# Side-chain requirements of a nanobody designed against an acyl-CoA dehydrogenase family protein

The target is a bacterial protein of the acyl-CoA dehydrogenase family, possibly represented here by a single domain. The site considered combines helices and loops, with hydrophobic side chains alongside acidic ones.

Target sequence: MRFLPTEEQVAFAEAIDEIVEGAGGADIARSWADGDTAAGLALWEQFAELGLLGLRVSEDEGGFGGSLSDLVVVFERLGYHGIPGPYLETVALLPGLVDAATRGELAAGAIATASVDGVA

Starting nanobody sequence: QVQLQESGGGLVQAGGSLRLSCAASGSTLSILNFGWYRQAPGKEREQVAGILVRRRISYADSVKGRFTISRDNDTVYLQMNSLKPEDTAVYYCAARPFLGPPGEGGYKYWGQGTQVTVSS

Co-folded model of the target and the binder:
Amino acid sequence: MRFLPTEEQVAFAEAIDEIVEGAGGADIARSWADGDTAAGLALWEQFAELGLLGLRVSEDEGGFGGSLSDLVVVFERLGYHGIPGPYLETVALLPGLVDAATRGELAAGAIATASVDGVA
Amino acid sequence: QVQLQESGGGLVQAGGSLRLSCAASGSTLSILNFGWYRQAPGKEREQVAGILVRRRISYADSVKGRFTISRDNDTVYLQMNSLKPEDTAVYYCAARPFLGPPGEGGYKYWGQGTQVTVSS
């Protein structure tokens, strides 16, 4: 069965495409592979500021409270662009593995990419 | 980094009209939700209108039918008709990330405000 996104999910997809293109598009992954992570980390900080890291954190804990279908829409676009970084681990997995204080930090966008490497 | 700049305030007689503008600049504007807030002297700041990305418009009961919020690209407007002395306040444009926490606390970007004074 083919996934059919809602109007809100279409807006998510369009926003991700716009942010990635503004941050360098395909050059982000190329630079990262060459050891230059500056663009990828800047993109991570931008997504954190926009609330992406709290997508799966409940509203009561300061997050967006998004569904699994919201997650699928977001990760399909990140995958399409080949975006480097631990997005799956941080957005999809980490909320279920940590305490409420750490979920609050996710929702606030306070977790850096380097700090999530040690969770898995 | 989002900056908001209001304009269009001023002195108007009761029953008159004003149109406030909020010029937004910076990155990621397409995924921001916008609102207009006002604060009269000695009172708490209150939301008078909100506009969500591609979803819905809301108004405070005290302005419903008289105020209209709209958005054209990077500019958000508040059309204020049938103004009353009670509408006298500093009006602020505010923006929040699309995926940010709900409520006033999620509004991370604020303008400097524009004074609206309604004389009897």

All structures and effects on binding described here are computed predictions, not measurements. Each round applies one or more swaps to the baseline, the best design so far. Residues belong to the nanobody unless assigned to the target.

## Round 1: R55K/L99M

There is reason to expect that R55K/L99M makes binding weaker. The swaps keep a positive charge in CDR2 and a hydrophobic side chain in CDR3. Neither design is placed reliably on the target, so contacts cannot explain the loss.

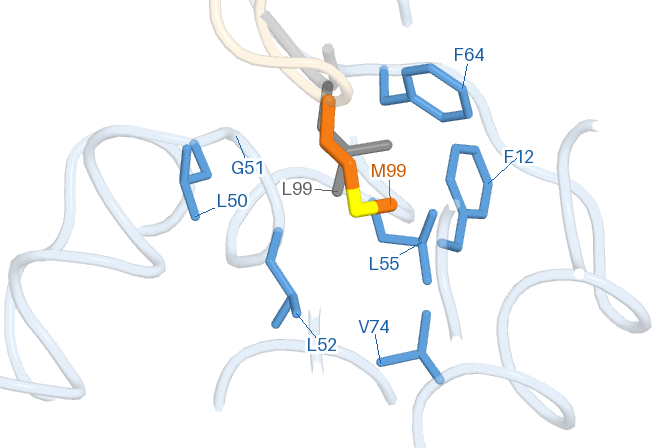
L99M, with the old side chain gray, the new one orange, and target residues including F12, L50 and F64 blue. In every panel, a dashed line is a polar contact in that particular model; the text follows the consensus of the predictions, so the two can differ.

## Round 2: P97L

The short version for P97L: binding is predicted to worsen. Leucine lifts proline's constraint on the CDR3 backbone, but the binding geometry remains too uncertain to assign a cause.

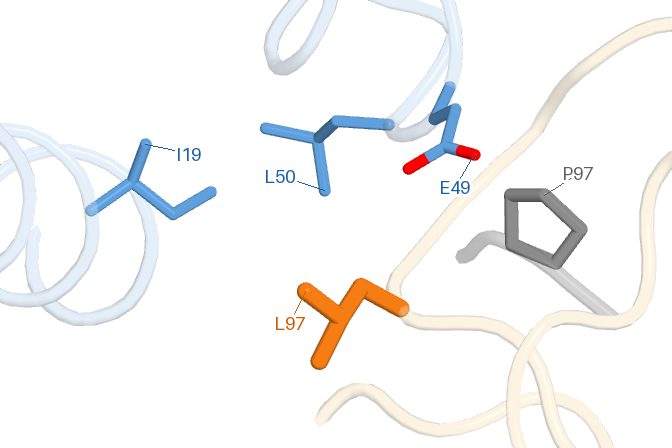
P97L with target I19, E49 and L50.

## Round 3: L99Y

L99Y leaves the nanobody's predicted hold looser than the baseline's. An aromatic ring with a polar hydroxyl fails to improve on leucine, and again there are no dependable contacts to interpret.

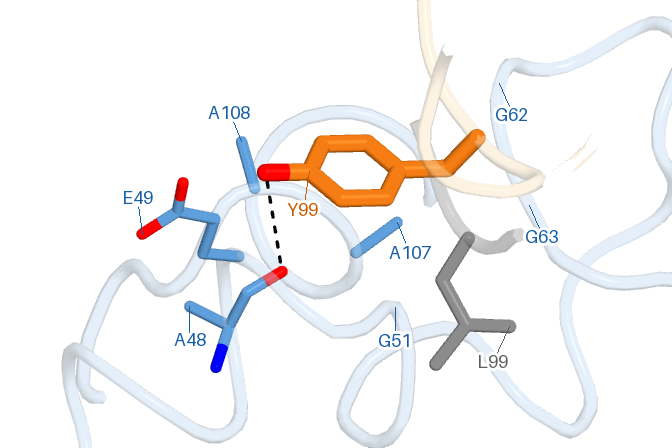
L99Y with target E49, G51 and G63, the old binder overlaid on the new pose.

## Round 4: S30R/R54N/R55G/Y109G

S30R/R54N/R55G/Y109G is expected to weaken binding. CDR1 gains a positive charge, CDR2 loses two, and CDR3 loses a ring. The placement is still unresolved, and the starting design remains the baseline.

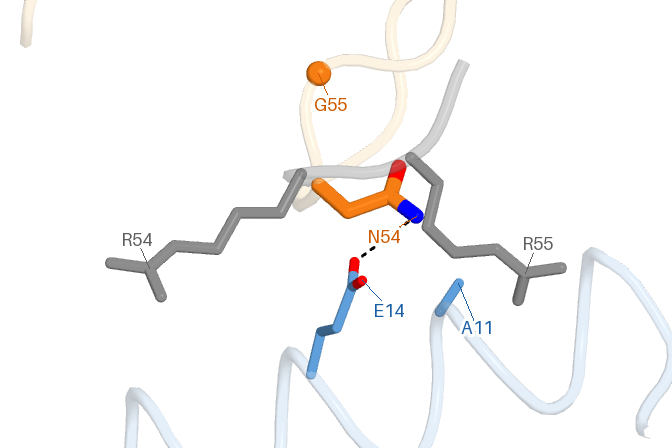
R54N/R55G with target A11 and E14, the old binder overlaid on the new pose.

## Round 5: L99W/P102Y

For L99W/P102Y, the prediction is better binding, and both CDR3 swaps are kept. A defined interface now emerges. W99 lies against target F12, I16, I19, F47, L50, G51, L52 and F64, and forms a backbone-to-backbone hydrogen bond with target L50. Y102 hydrogen-bonds to target E8, touches target F64, and bonds through its backbone to target E59.

The broad indole plausibly suits the hydrophobic patch and tyrosine its acidic border, although this round cannot separate their contributions.

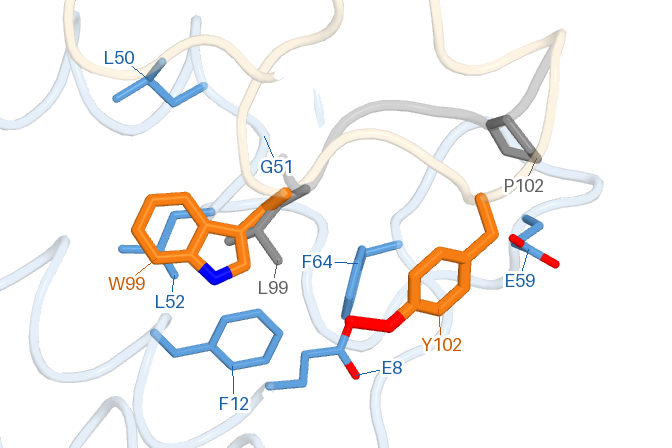
L99W/P102Y with target E8, F12, L50, E59 and F64.

## Round 6: I31L/L32Y/R54F/G103R

I31L/L32Y/R54F/G103R leaves the modelled hold far tighter and becomes the baseline. In CDR1, L31 keeps isoleucine's contacts with target I19 and L50 while exchanging target Q46 for A15. Y32 reaches target L50 and hydrogen-bonds to target E49, where leucine had no stable partner. In CDR2, F54 gives up arginine's salt bridge to target E18 and rests against target E8 and A11.

In CDR3, R103 adds a salt bridge to target D60, while the unchanged K108 and Y109 gain a salt bridge and a hydrogen bond, respectively, to target E49. Better pairing with these acids may underlie the gain, but no swap is isolated.

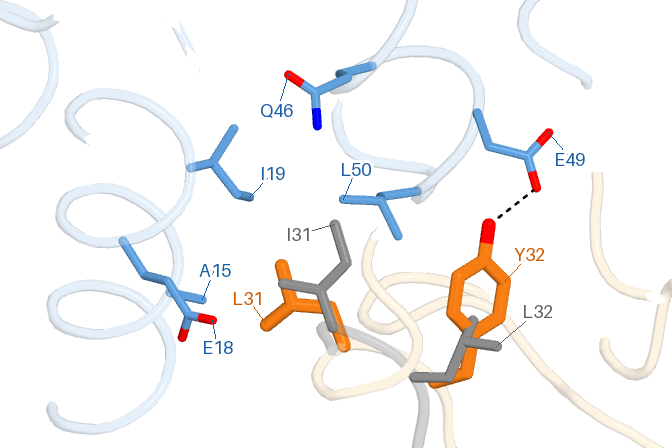
I31L/L32Y with target A15, I19, Q46, E49 and L50.

## Round 7: F98I

There is reason to expect that F98I makes binding stronger, and it is carried forward. Phenylalanine touches target A11, F12 and A15, whereas isoleucine retains only target F12. Elsewhere, R103 gains a hydrogen bond to the backbone of target E59, and Y32 loses its packing against target E49. The contacts offer no clear explanation, though a smaller side chain may fit more easily beside W99.

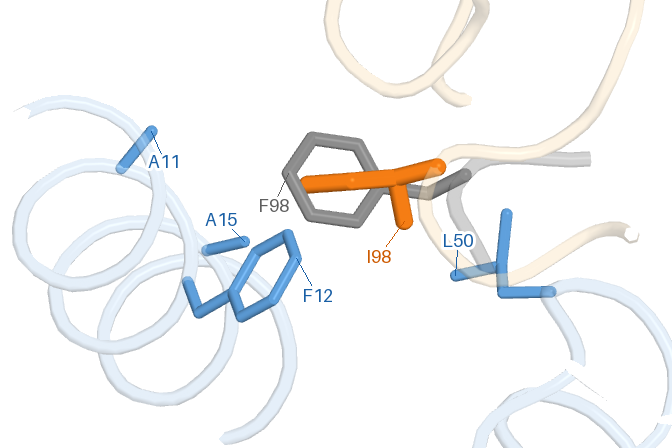
F98I with target A11, F12 and A15.

## Round 8: S58N/P97A

The short version for S58N/P97A: worse predicted binding. Position 58 has no lasting contact in either form, and alanine, like proline, touches target L50. The losses lie elsewhere: F54 leaves target E7, R103 loses its bond to target E59, and K108 its salt bridge to target E49. Proline may help shape CDR3, but an effect of S58N cannot be excluded.

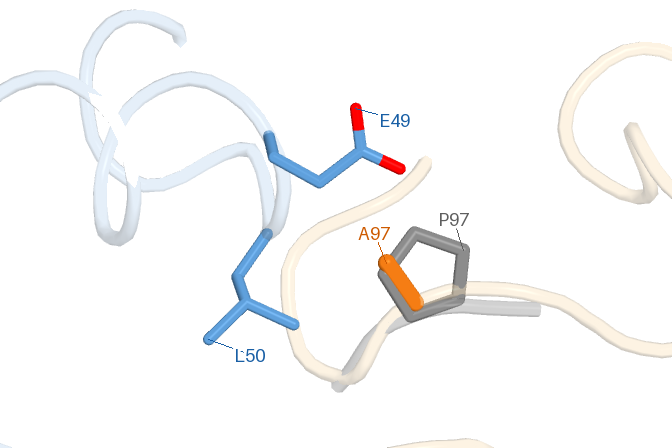
P97A with target E49 and L50.

## Round 9: S30R/P97A

S30R/P97A loosens the predicted hold relative to the baseline. R30 turns serine's hydrogen bond with target E18 into a salt bridge, and A97 still meets target L50. These contacts do not explain the decline, although a second setback involving P97A casts suspicion on removing the proline.

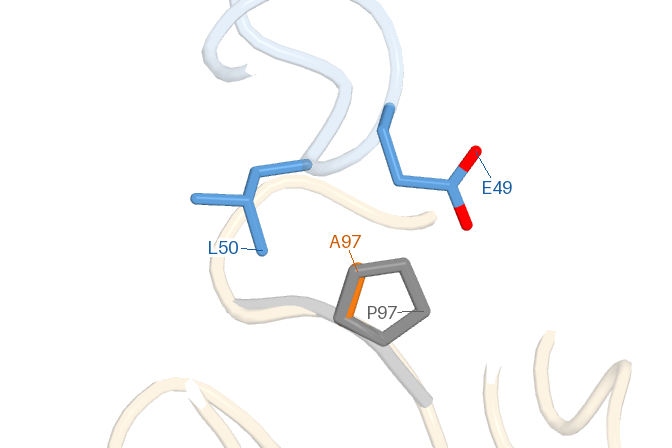
P97A beside target E49 and L50.

## Round 10: W99L/P101G

W99L/P101G is expected to make binding far weaker. Leucine keeps the backbone bond to target L50 but no longer reaches target A15, I16, I19 or F47. P101 sits against target loop residues E59, G62 and G63, while glycine only grazes that loop. A new salt bridge from R55 to target E7 evidently does not compensate.

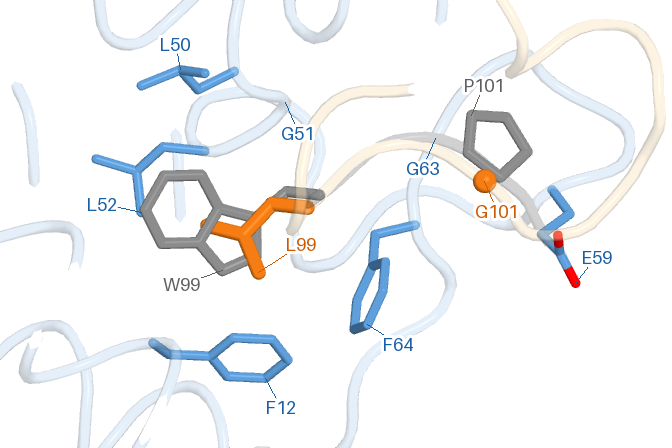
W99L/P101G with target F12, L50, E59 and G63.

## Round 11: W99L

For W99L alone, the prediction is far worse binding. The backbone bond again survives and leucine picks up target F64, but contact with target A15, I16, I19 and F47 disappears. This isolates the value of tryptophan, which probably spans the patch as leucine cannot. Tyrosine's result in round 3, albeit in the starting background, suggests that not just any aromatic ring will do.

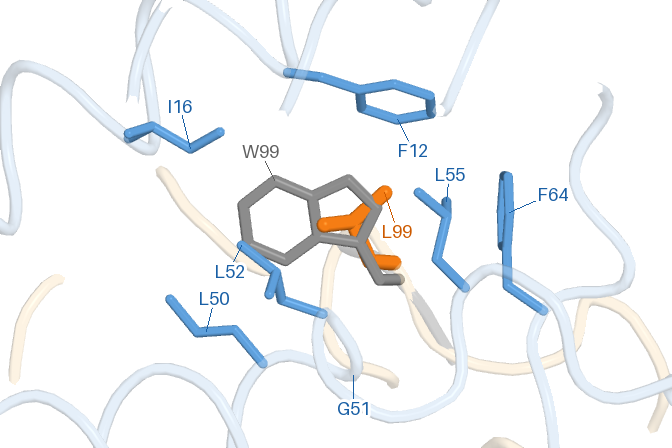
W99L with target F12, I16, L50, L52 and F64.

## Round 12: P101N/R103K/Y109R

P101N/R103K/Y109R leaves the computed hold looser. N101 hydrogen-bonds to the target backbone at E59 and G63, and K103 forms a salt bridge with target D60. However, R109 loses tyrosine's bond to target E49, Y32 and K108 lose their hydrogen bond and salt bridge to that acid, and Y102 loses its backbone bond to target E59. The new polar contacts seem not to repay these losses.

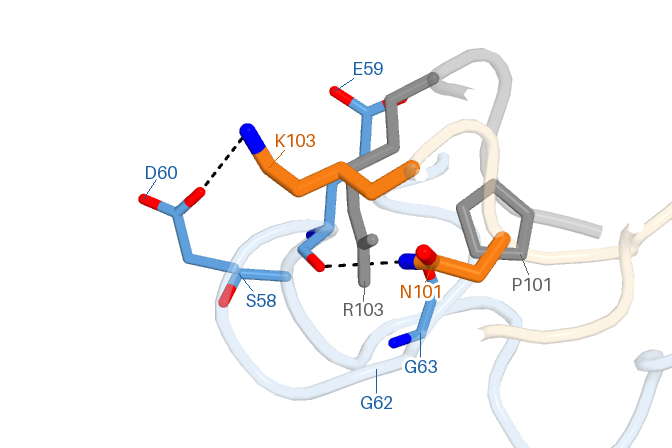
P101N/R103K with target E59, D60, G62 and G63.

## Round 13: F54E/P97M/Y102L

There is reason to expect that F54E/P97M/Y102L makes binding far weaker. E54 abandons phenylalanine's contacts with target E7, E8 and A11, plausibly through charge repulsion. L102 still touches target F64 but has no hydroxyl to offer target E8, and M97 remains against target L50. Y32, K108 and Y109 also lose polar links to target E49. The penalty cannot be assigned to one swap.

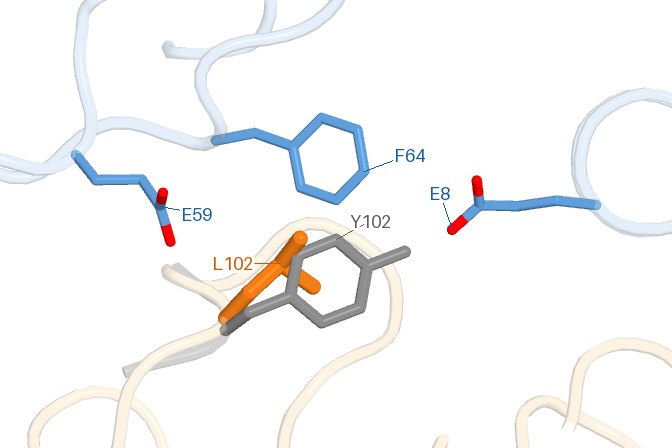
Y102L with target E8, E59 and F64.

## Round 14: S30R/I57T/G105S

The short version for S30R/I57T/G105S: better predicted binding, and a new baseline. R30 again replaces a hydrogen bond to target E18 with a salt bridge, while R103 loses its bond to the backbone of target E59. Positions 57 and 105 have no persistent contact before or after. The salt bridge is the most visible explanation and would further implicate P97A in round 9, but the other swaps could act indirectly.

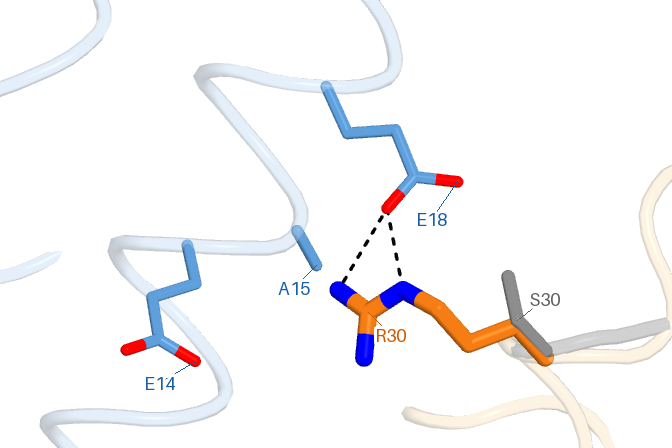
S30R with target E14, A15 and E18.

## Round 15: P97L/R103N

P97L/R103N leaves the modelled hold far looser. The short, neutral N103 loses the salt bridge to target D60 and only brushes target E59. L97 keeps contact with target L50, yet Y32 and K108 lose hydrogen bonds to target E49, and W99 parts from target A15. Lost charge pairing and altered loop shape may both contribute.

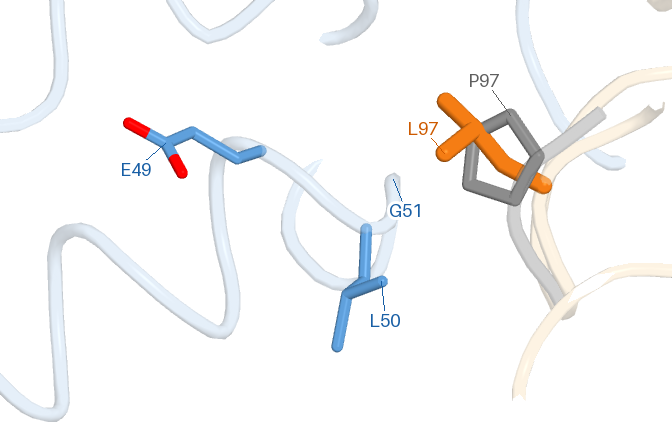
P97L with target E49, L50 and G51.

## Round 16: T28V/Y32N/Y102S/Y109F

T28V/Y32N/Y102S/Y109F is expected to weaken binding. V28 gives up only a marginal contact with target E18. N32 and F109 disengage, losing both tyrosine hydrogen bonds to target E49, perhaps because one is too short and the other lacks a hydroxyl. S102 bonds to target E59 but no longer reaches target E8 or F64. The individual costs remain unresolved.

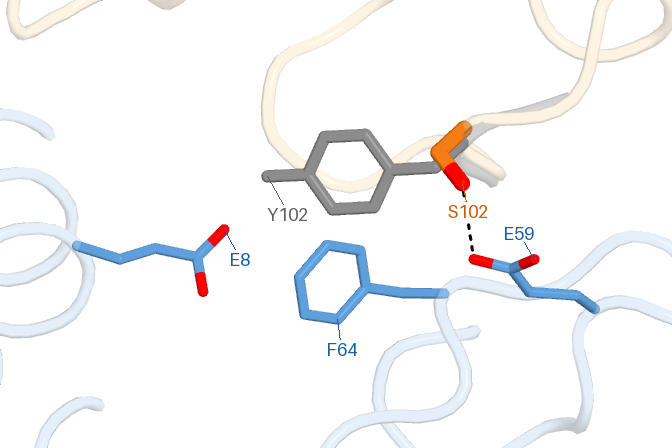
Y102S with target E8, E59 and F64.

## The final design and what the target favors

The best design is that of round 14, which accumulates S30R/I31L/L32Y/R54F/I57T/F98I/L99W/P102Y/G103R/G105S. Its interface is confidently modelled, and it is predicted to bind far better than the start.

Final sequence: QVQLQESGGGLVQAGGSLRLSCAASGSTLRLYNFGWYRQAPGKEREQVAGILVFRRTSYADSVKGRFTISRDNDTVYLQMNSLKPEDTAVYYCAARPIWGPYRESGYKYWGQGTQVTVSS

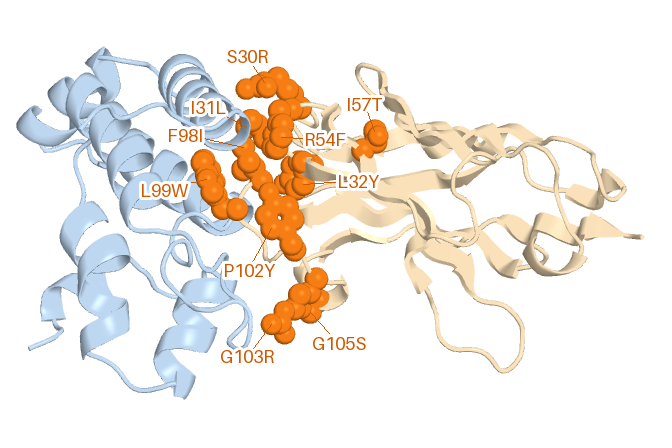
The final complex, with the target pale blue, the binder pale orange, and side chains that differ from the start as orange spheres.

The predictions favor a hydrophobic center with polar and positive groups around it. W99 is the best-supported anchor, covering the patch around target F12, I16, F47 and L50. Beside it, isoleucine is preferred to phenylalanine at 98, while L31, F54, P97 and P101 extend the nonpolar contact.

Evidence for the rim comes from combined swaps and is less specific. The favored design pairs R30, R56, R103 and K108 with target E18, E7, D60 and E49, respectively. Tyrosines supply hydrogen bonds, Y32 and Y109 to target E49 and Y102 to target E8.

The predictions argue against shrinking W99 or replacing P97 and, more tentatively, against an acid at 54, a short neutral residue at 103, or swaps that break the bonds around target E49.